# Minibinder variants against Immunity protein 63

The target is Immunity protein 63 from Micromonosporaceae.

Target sequence: MSIDYALTLEGGIALERLAEVVAPHTAELRSPAGGRLLTADLNDEFGYTVTITSGSDGYYAAEDDGGSLWQWEPDQYVDITFHLRKDTVAEQGRPNMLRAVAAILGRWTREDAALLLNGDWLMLTRVDGRFRKHNAADWYREEYDQIFTGTGL

Starting binder sequence: VSRAFLSIVYYKVRQAQKKLAFLVAEDPEFDPGTAEKIEKLFKKYLKQLQDIIDSPEDTLDQSYEAMAILDAVSQIMAALKAYRAARRQ

This is the structural model for those sequences.
């Protein structure tokens, strides 16, 4: 099983605008139904591959603090997913993923957002402009404070 | 097809599973036979995707298979939305 972090933002942010923040060059894939996906292999520099997709009628369900259930159904959304290698996750991929997340959230400041691990474990939310850490005892380190400076986290 | 794309499709199927479970729990009149058929299909898709992920091969047929799964799941999600909307009226 891979280690994947996904940042979801509500709304119809153009995929190319998101790509400008996180990748110098992307490749595009299209589904037969016309869906778009942008991707970049950034393993050497950042320790992950990033993919960017959009959709409608989103449904997200994840474990929150104490094993509680968190759910979110954005009508329109974009997903930025970071695919990390297990061997360098702590030293390279995760800090770099968090820096990219902070950069995105600093650029698009008004959208509700959530960061999930492996699609089912909640790490961060922004709701009505207010950030919250979730399950923080299990993943948040003091050194990440400098990454999120200025975000209100 | 990249491992990143396969992971995206995999998580879309997982999210579809969660939405189906929610709809079944919310609406006692949801046809259990239909729910069972859709869940069986999602499980089949997850197995197909895992087999592609585990394969040492990277073939054109595997790429089409993954893209077809993504399209099928998208169509099912749209149908579930339409069902939910009709029930709310």
């Amino acid at each position: 099983m891979s280690i994947d972090y996904a940042l979801t933002l509500e709304g119809g942010i153009a995929l190319e605008r998101l790509a400008e923040v996180v990748a110098p060059h992307t490749a595009e894939l299209r589904s037969p139904a016309g869906g778009r996906l942008l991707t970049a292999d950034l393993n050497d520099e950042f320790g992950y591959t990033v993919t960017i997709t959009s959709g409608s009628d989103g449904y997200y369900a994840a474990e929150d603090d104490g094993g509680s259930l968190w759910q979110w159904e954005p009508d329109q959304y974009v997903d930025i997913t970071f695919h990390l290698r297990k061997d360098t996750v702590a030293e390279q991929g995760r800090p770099n993923m968090l820096r990219a997340v902070a950069a995105i959230l600093g650029r698009w400041t008004r959208e509700d957002a959530a960061l999930l691990l492996n699609g089912d474990w909640l790490m961060l939310t922004r709701v009505d402009g207010r950030f919250r850490k979730h399950n923080a005892a299990d993943w948040y380190r003091e050194e990440y404070d400098q990454i999120f400076t200025g975000t209100g986290l | 097809v990249s491992r990143a794309f396969l992971s995206i499709v995999y998580y879309k199927v997982r999210q579809a599973q969660k939405k189906l479970a929610f709809l079944v729990a919310e609406d006692p009149e949801f046809d259990p036979g239909t729910a069972e058929k859709i869940e069986k299909l999602f499980k089949k898709y997850l197995k197909q995707l895992q087999d592609i992920i585990d394969s040492p091969e990277d073939t054109l047929d595997q790429s089409y298979e993954a893209m077809a799964i993504l399209d099928a799941v998208s169509q099912i999600m749209a149908a579930l939305k339409a069902y939910r909307a009709a029930r709310r009226q």

All structures and binding changes described here are computed predictions, and none has been measured.

## L70F

Binder L70, in helix 3, has no stable contact with the target. When it becomes phenylalanine, predicted binding stays where it was, and the starting design remains the incumbent, the best design so far. F70 finds no lasting partner either, so its larger hydrophobic surface probably goes unused.

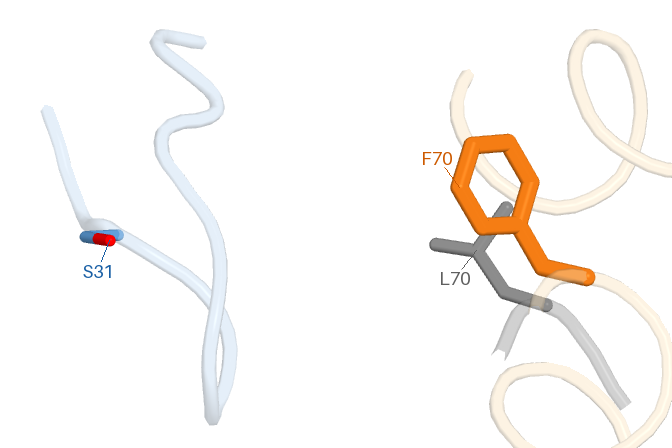
L70F near target S31, with the old side chain in gray, the new one in orange and the target in blue. Dashes in these pictures mark polar contacts in a single prediction; the text follows the consensus of the predictions, so the two can differ.

## R84K

Binder R84, in helix 3, forms a salt bridge with target E73. If lysine takes its place, the variant is expected to match the incumbent, which stays. K84 keeps the charge but only grazes E73, suggesting that this bridge contributes little.

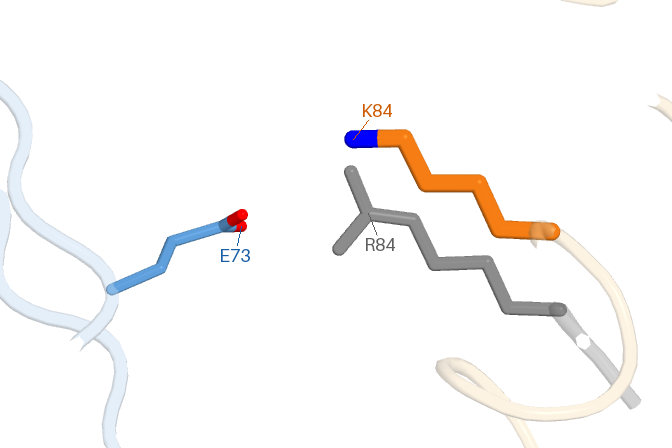
R84K beside target E73.

## Y10R/F22V

In binder helix 1, Y10 has no consistent target partner, while F22 rests against target Q71. Taken together, the substitutions appear binding-neutral in the model and are not kept. R10 stays unengaged, and V22 just brushes target Y59. Binder Y11 loses its hydrogen bonds to target D4 and N118 but gains contact with Y60, so losses and gains may offset each other.

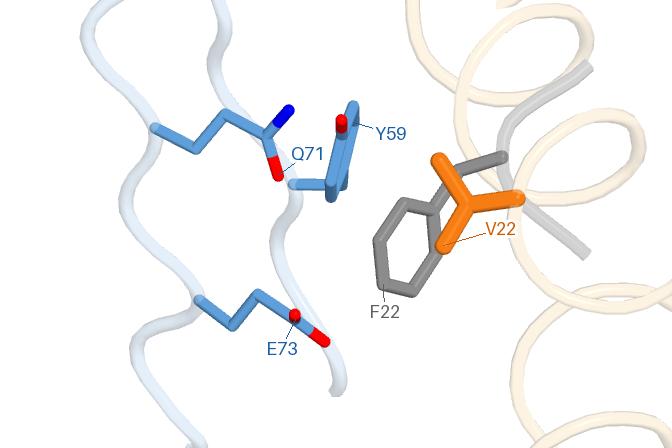
F22V with target Y59, Q71 and E73.

## A4D

Binder A4, early in helix 1, sits against target T49 and H83. With aspartate here, predicted binding is about the same, and alanine stays. The new side chain meets the same two residues, apparently without finding a partner for its charge. Elsewhere, binder R14 loses its salt bridge to target D120.

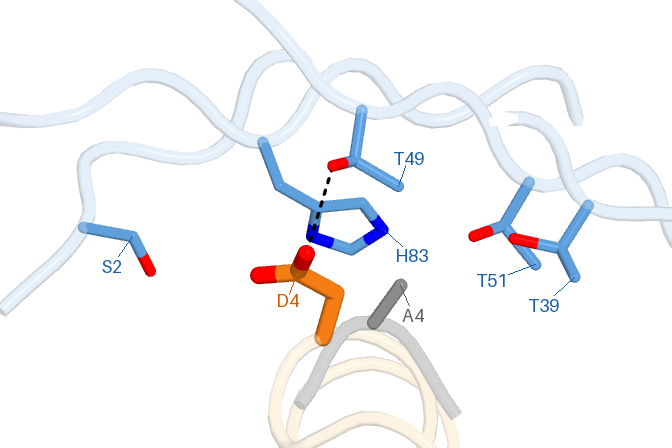
A4D with target residues including T39, T49 and H83.

## K19Y

Binder K19, in helix 1, lies against target Y59. With tyrosine in its place, the variant is predicted to outperform the incumbent by a wide margin, and it becomes the new incumbent.

Y19 has the same partner, and an aromatic ring plausibly offers it a broader, more rigid surface than a flexible lysine does. Helix 3 may contribute too. Binder M67 gains contact with target L29, while binder K81 moves its salt bridge from target D57 to E73 and adds a hydrogen bond to the backbone of target G58.

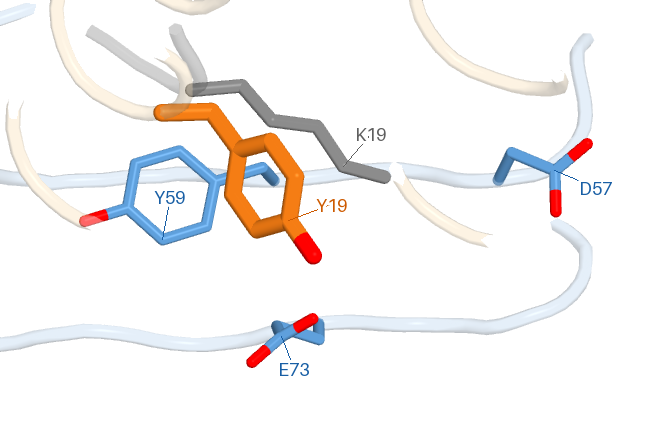
K19Y with target D57, Y59 and E73.

## S2A

Binder S2, at the start of helix 1, makes only glancing contact with target T39 and T51. On its own, S2A appears neutral for predicted binding and is not carried forward. A2 has no steady partner, binder V1 picks up target T39, and binder M67 loses target L29. The serine hydroxyl seems dispensable.

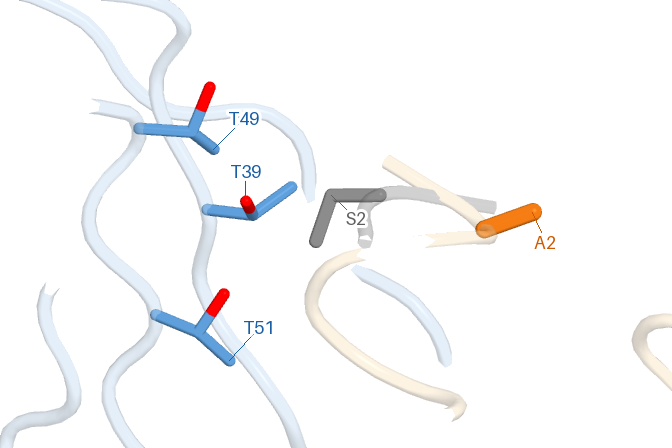
S2A with target T39, T49 and T51.

## F22H/K81Y

In the incumbent, F22 only skims target Y59 and Q71. Binder K81 lies along target D57, hydrogen-bonds to the G58 backbone and forms a salt bridge with E73. When both are replaced, predicted binding gets far worse, and the pair is dropped.

H22 keeps the same faint contacts. Y81 retains the interactions with D57 and G58 but loses the salt bridge. Removing a positive charge beside two acidic loop residues is the likeliest cause, although neither substitution is tested alone.

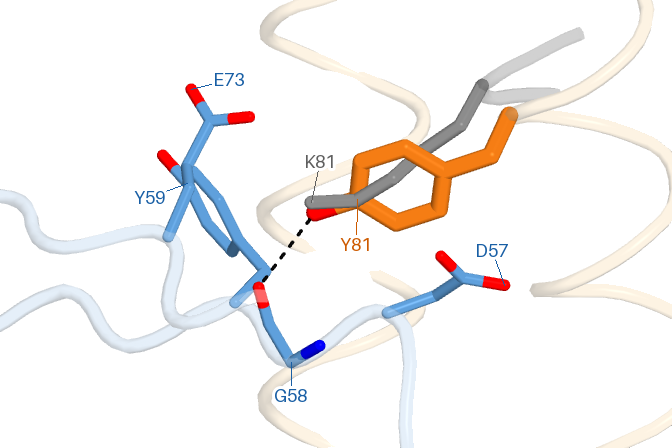
K81Y with target D57, G58, Y59 and E73.

## L6A/M67F

Binder L6, in helix 1, makes no lasting target contact, while M67, in helix 3, lies across target L29, R30 and S31. With both substitutions in place, the incumbent is outperformed in predicted binding, and both are carried forward.

A6 remains out of contact. F67 keeps the methionine's partners and extends to target G35 and R36. Early in helix 1, binder V1 gains target T39, while binder R3, A4 and S7 lose interactions with target H83, T49 and D4, respectively. Wider coverage of the target's strands by the phenyl ring is a plausible source of the gain, but its share cannot be separated from that of L6A.

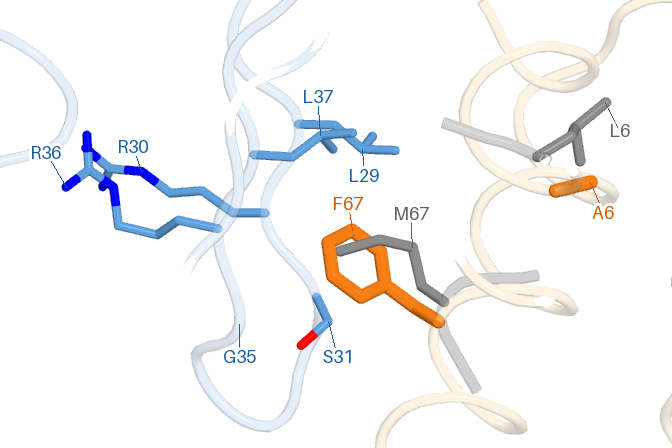
M67F and L6A with target L29, R30, S31, G35, R36 and L37.

## Q15K

Binder Q15, midway along helix 1, rests on target Y60. Taken alone, Q15K appears to disfavor binding strongly in the model, so glutamine stays.

K15 keeps that contact and adds both a hydrogen bond to Y60 and a salt bridge to target D79, while binder Y11 loses its hydrogen bond to target D4. These contacts do not readily explain so large a drop. Binder K12 already pairs with D79, so a second lysine may crowd like charges together and cost more to strip of water than its new bonds repay.

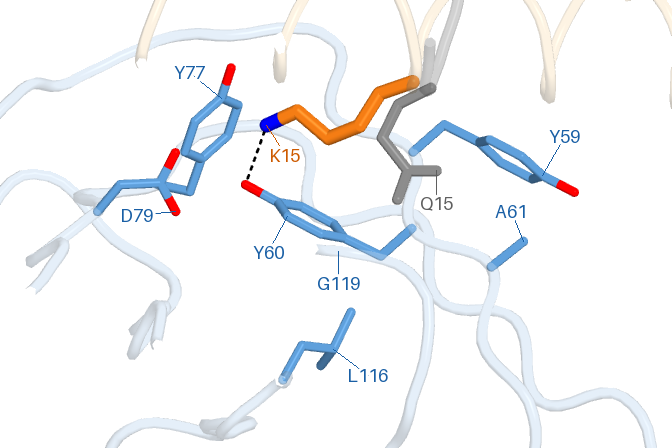
Q15K among target residues including Y60, Y77 and D79.

## R84L

Binder R84 still has its salt bridge to target E73. When it comes to leucine at this position, predicted binding holds level, and the incumbent stays. L84 has no stable target contact. Together with R84K, this suggests that the bridge from position 84 is optional, perhaps because it is exposed to water.

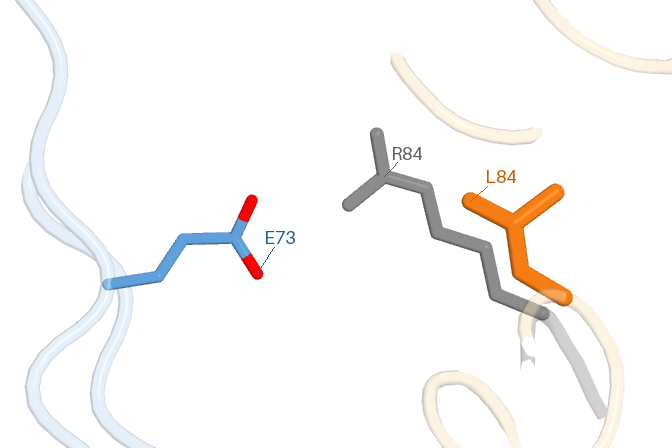
R84L beside target E73.

## K18H

Binder K18, in helix 1, touches target Y59 and hydrogen-bonds to the backbone of target A61. If histidine goes in, the variant is expected to bind about as well as the incumbent, so lysine is retained. H18 leans against A61 without the hydrogen bond, which suggests that the bond is either minor or replaceable by packing.

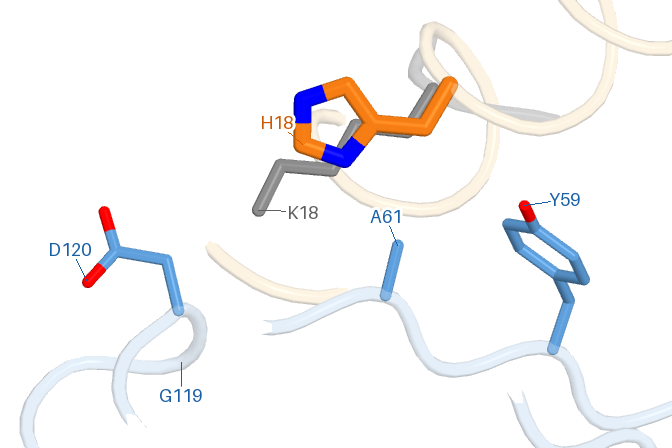
K18H with target Y59, A61, G119 and D120.

## K12F

Binder K12, in helix 1, hydrogen-bonds to target Y60 and Y77, lies against Y77 and forms a salt bridge with target D79. By itself, K12F appears to weaken predicted binding and is not kept. F12 manages only a light touch on Y77. The site probably needs the lysine's charged amino group, whose bonds a phenyl ring cannot reproduce, even among aromatic neighbors.

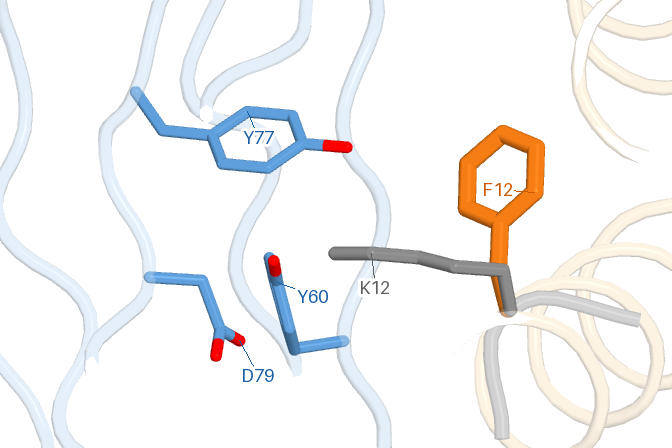
K12F with target Y60, Y77 and D79.

## K18W/S63W

Binder K18 contacts target Y59 and the A61 backbone, and binder S63, in helix 3, sits against target L29. With tryptophan at both positions, predicted binding gets worse, and the incumbent stands.

W18 spreads over target A61, A62 and L69 without the backbone hydrogen bond, and W63 covers target L29 and L37. Binder Y11 and K81 gain hydrogen bonds, but binder I8 loses target T51 and binder F67 loses target L29. The bulky rings may displace better-fitting contacts, though the loss cannot be assigned to either one.

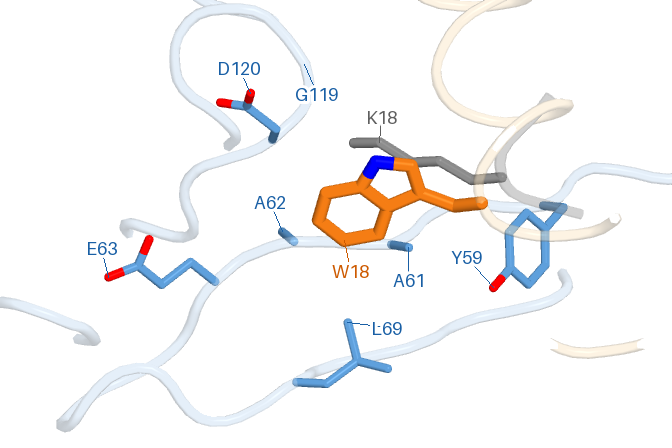
K18W among target residues including Y59, A61, A62 and L69.

## A4E

In the incumbent, A4 rests against target H83 but no longer against T49. If glutamate replaces it, the variant is predicted to bind better than the incumbent, and A4E is carried forward.

E4 reaches both T49 and H83, and binder Y64 gains contact with target L29. No salt bridge appears at E4, so the benefit may come from restored packing more than from charge. The shorter aspartate touches the same pair without a predicted gain, but it does so in the starting design, where alanine already reaches both.

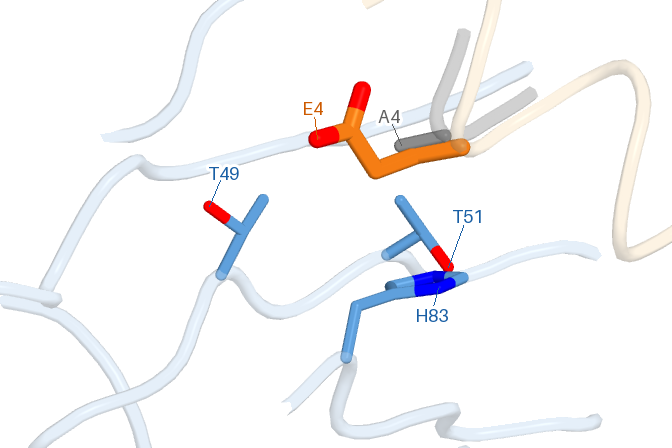
A4E with target T49, T51 and H83.

## A78G

Binder A78, in helix 3, has marginal contact with target D57. On its own, A78G appears binding-neutral in the model and is not adopted. G78 is just as lightly engaged, so the methyl group probably adds little to the interface.

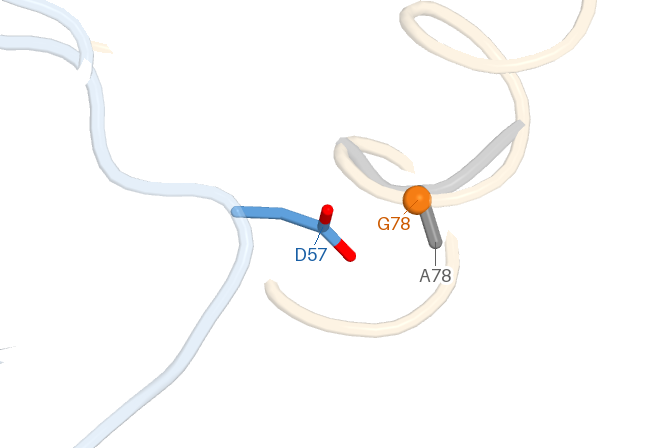
A78G beside target D57.

## E4S/F67I

Binder E4 lies against target T49 and H83, and binder F67 covers target L29, S31, G35 and R36. When both change, predicted binding stays about where it was, and the incumbent is retained.

S4 hydrogen-bonds to target T39 instead. I67 keeps the ring's partners and adds target R30 and L37. Binder F5 gains target L29, L38 and T39, while binder I8 and Y64 lose target H83 and P32, respectively. This looks like an alternative fit of similar quality, although one substitution could be masking a cost of the other.

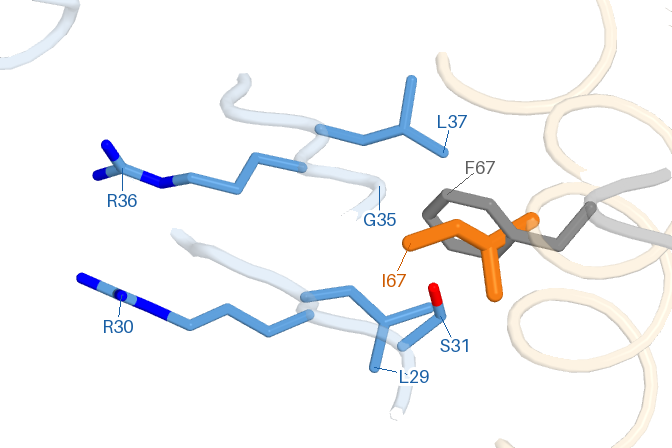
F67I with target L29, R30, S31, G35, R36 and L37.

## V24T/R88Q

Neither binder V24, in helix 1, nor R88, in helix 3, has a regular target partner. If both are replaced, the variant is expected to match the incumbent, which stays. T24 and Q88 also remain off the interface, which probably explains the lack of effect.

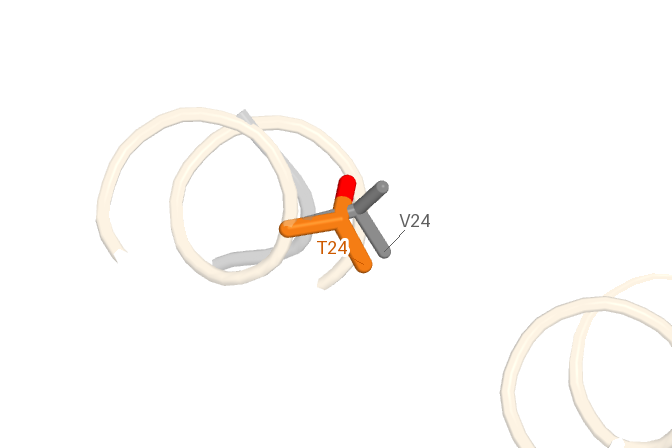
V24T, with no target residue close enough to be drawn.

## A4E/L6A/K19Y/M67F

The best design overall carries these four substitutions. It is predicted to bind far better than the starting design, and its interface is modelled with confidence.

Final binder sequence: VSREFASIVYYKVRQAQKYLAFLVAEDPEFDPGTAEKIEKLFKKYLKQLQDIIDSPEDTLDQSYEAFAILDAVSQIMAALKAYRAARRQ

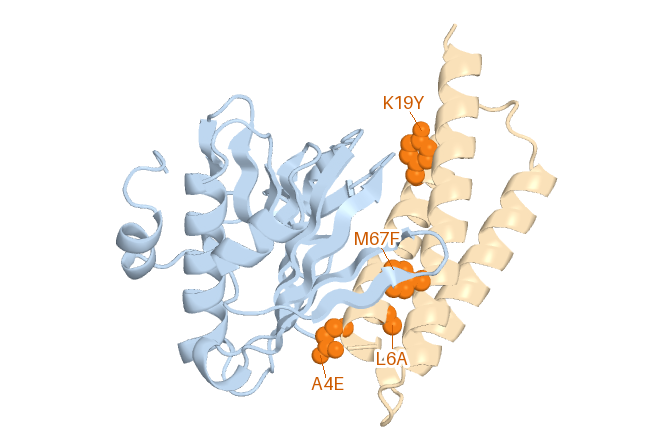
The final complex, with the target in pale blue, the binder in pale orange and the side chains that differ from the start as orange spheres.

## What the predictions favor

Along binder helix 1, the predictions favor a polar center with an aromatic residue beyond it. That means lysine at 12 for target Y60, Y77 and D79, neutral glutamine at 15 against target Y60, and tyrosine at 19 against target Y59, the substitution with the largest predicted gain. Glutamate at 4 suits target T49 and H83, though serine is tolerated alongside F67I. Binder F5, I8 and Y11 also line the interface, but their preferences are untested.

On helix 3, the favored designs have a hydrophobic side chain at 67, phenylalanine or isoleucine, over target L29, S31, G35 and R36, and a lysine at 81 near target D57 and E73. Both readings rest on paired substitutions. Binder positions 2, 10, 24, 70, 78, 84 and 88 appear indifferent to the replacements tried, and position 18 accepts histidine.

The predictions disfavor phenylalanine at 12, lysine at 15, and the pairs F22H/K81Y and K18W/S63W. Both Q15K and the tryptophan pair create new contacts while lowering predicted binding, so added charge or bulk is best judged by what it may disturb as well as by what it touches.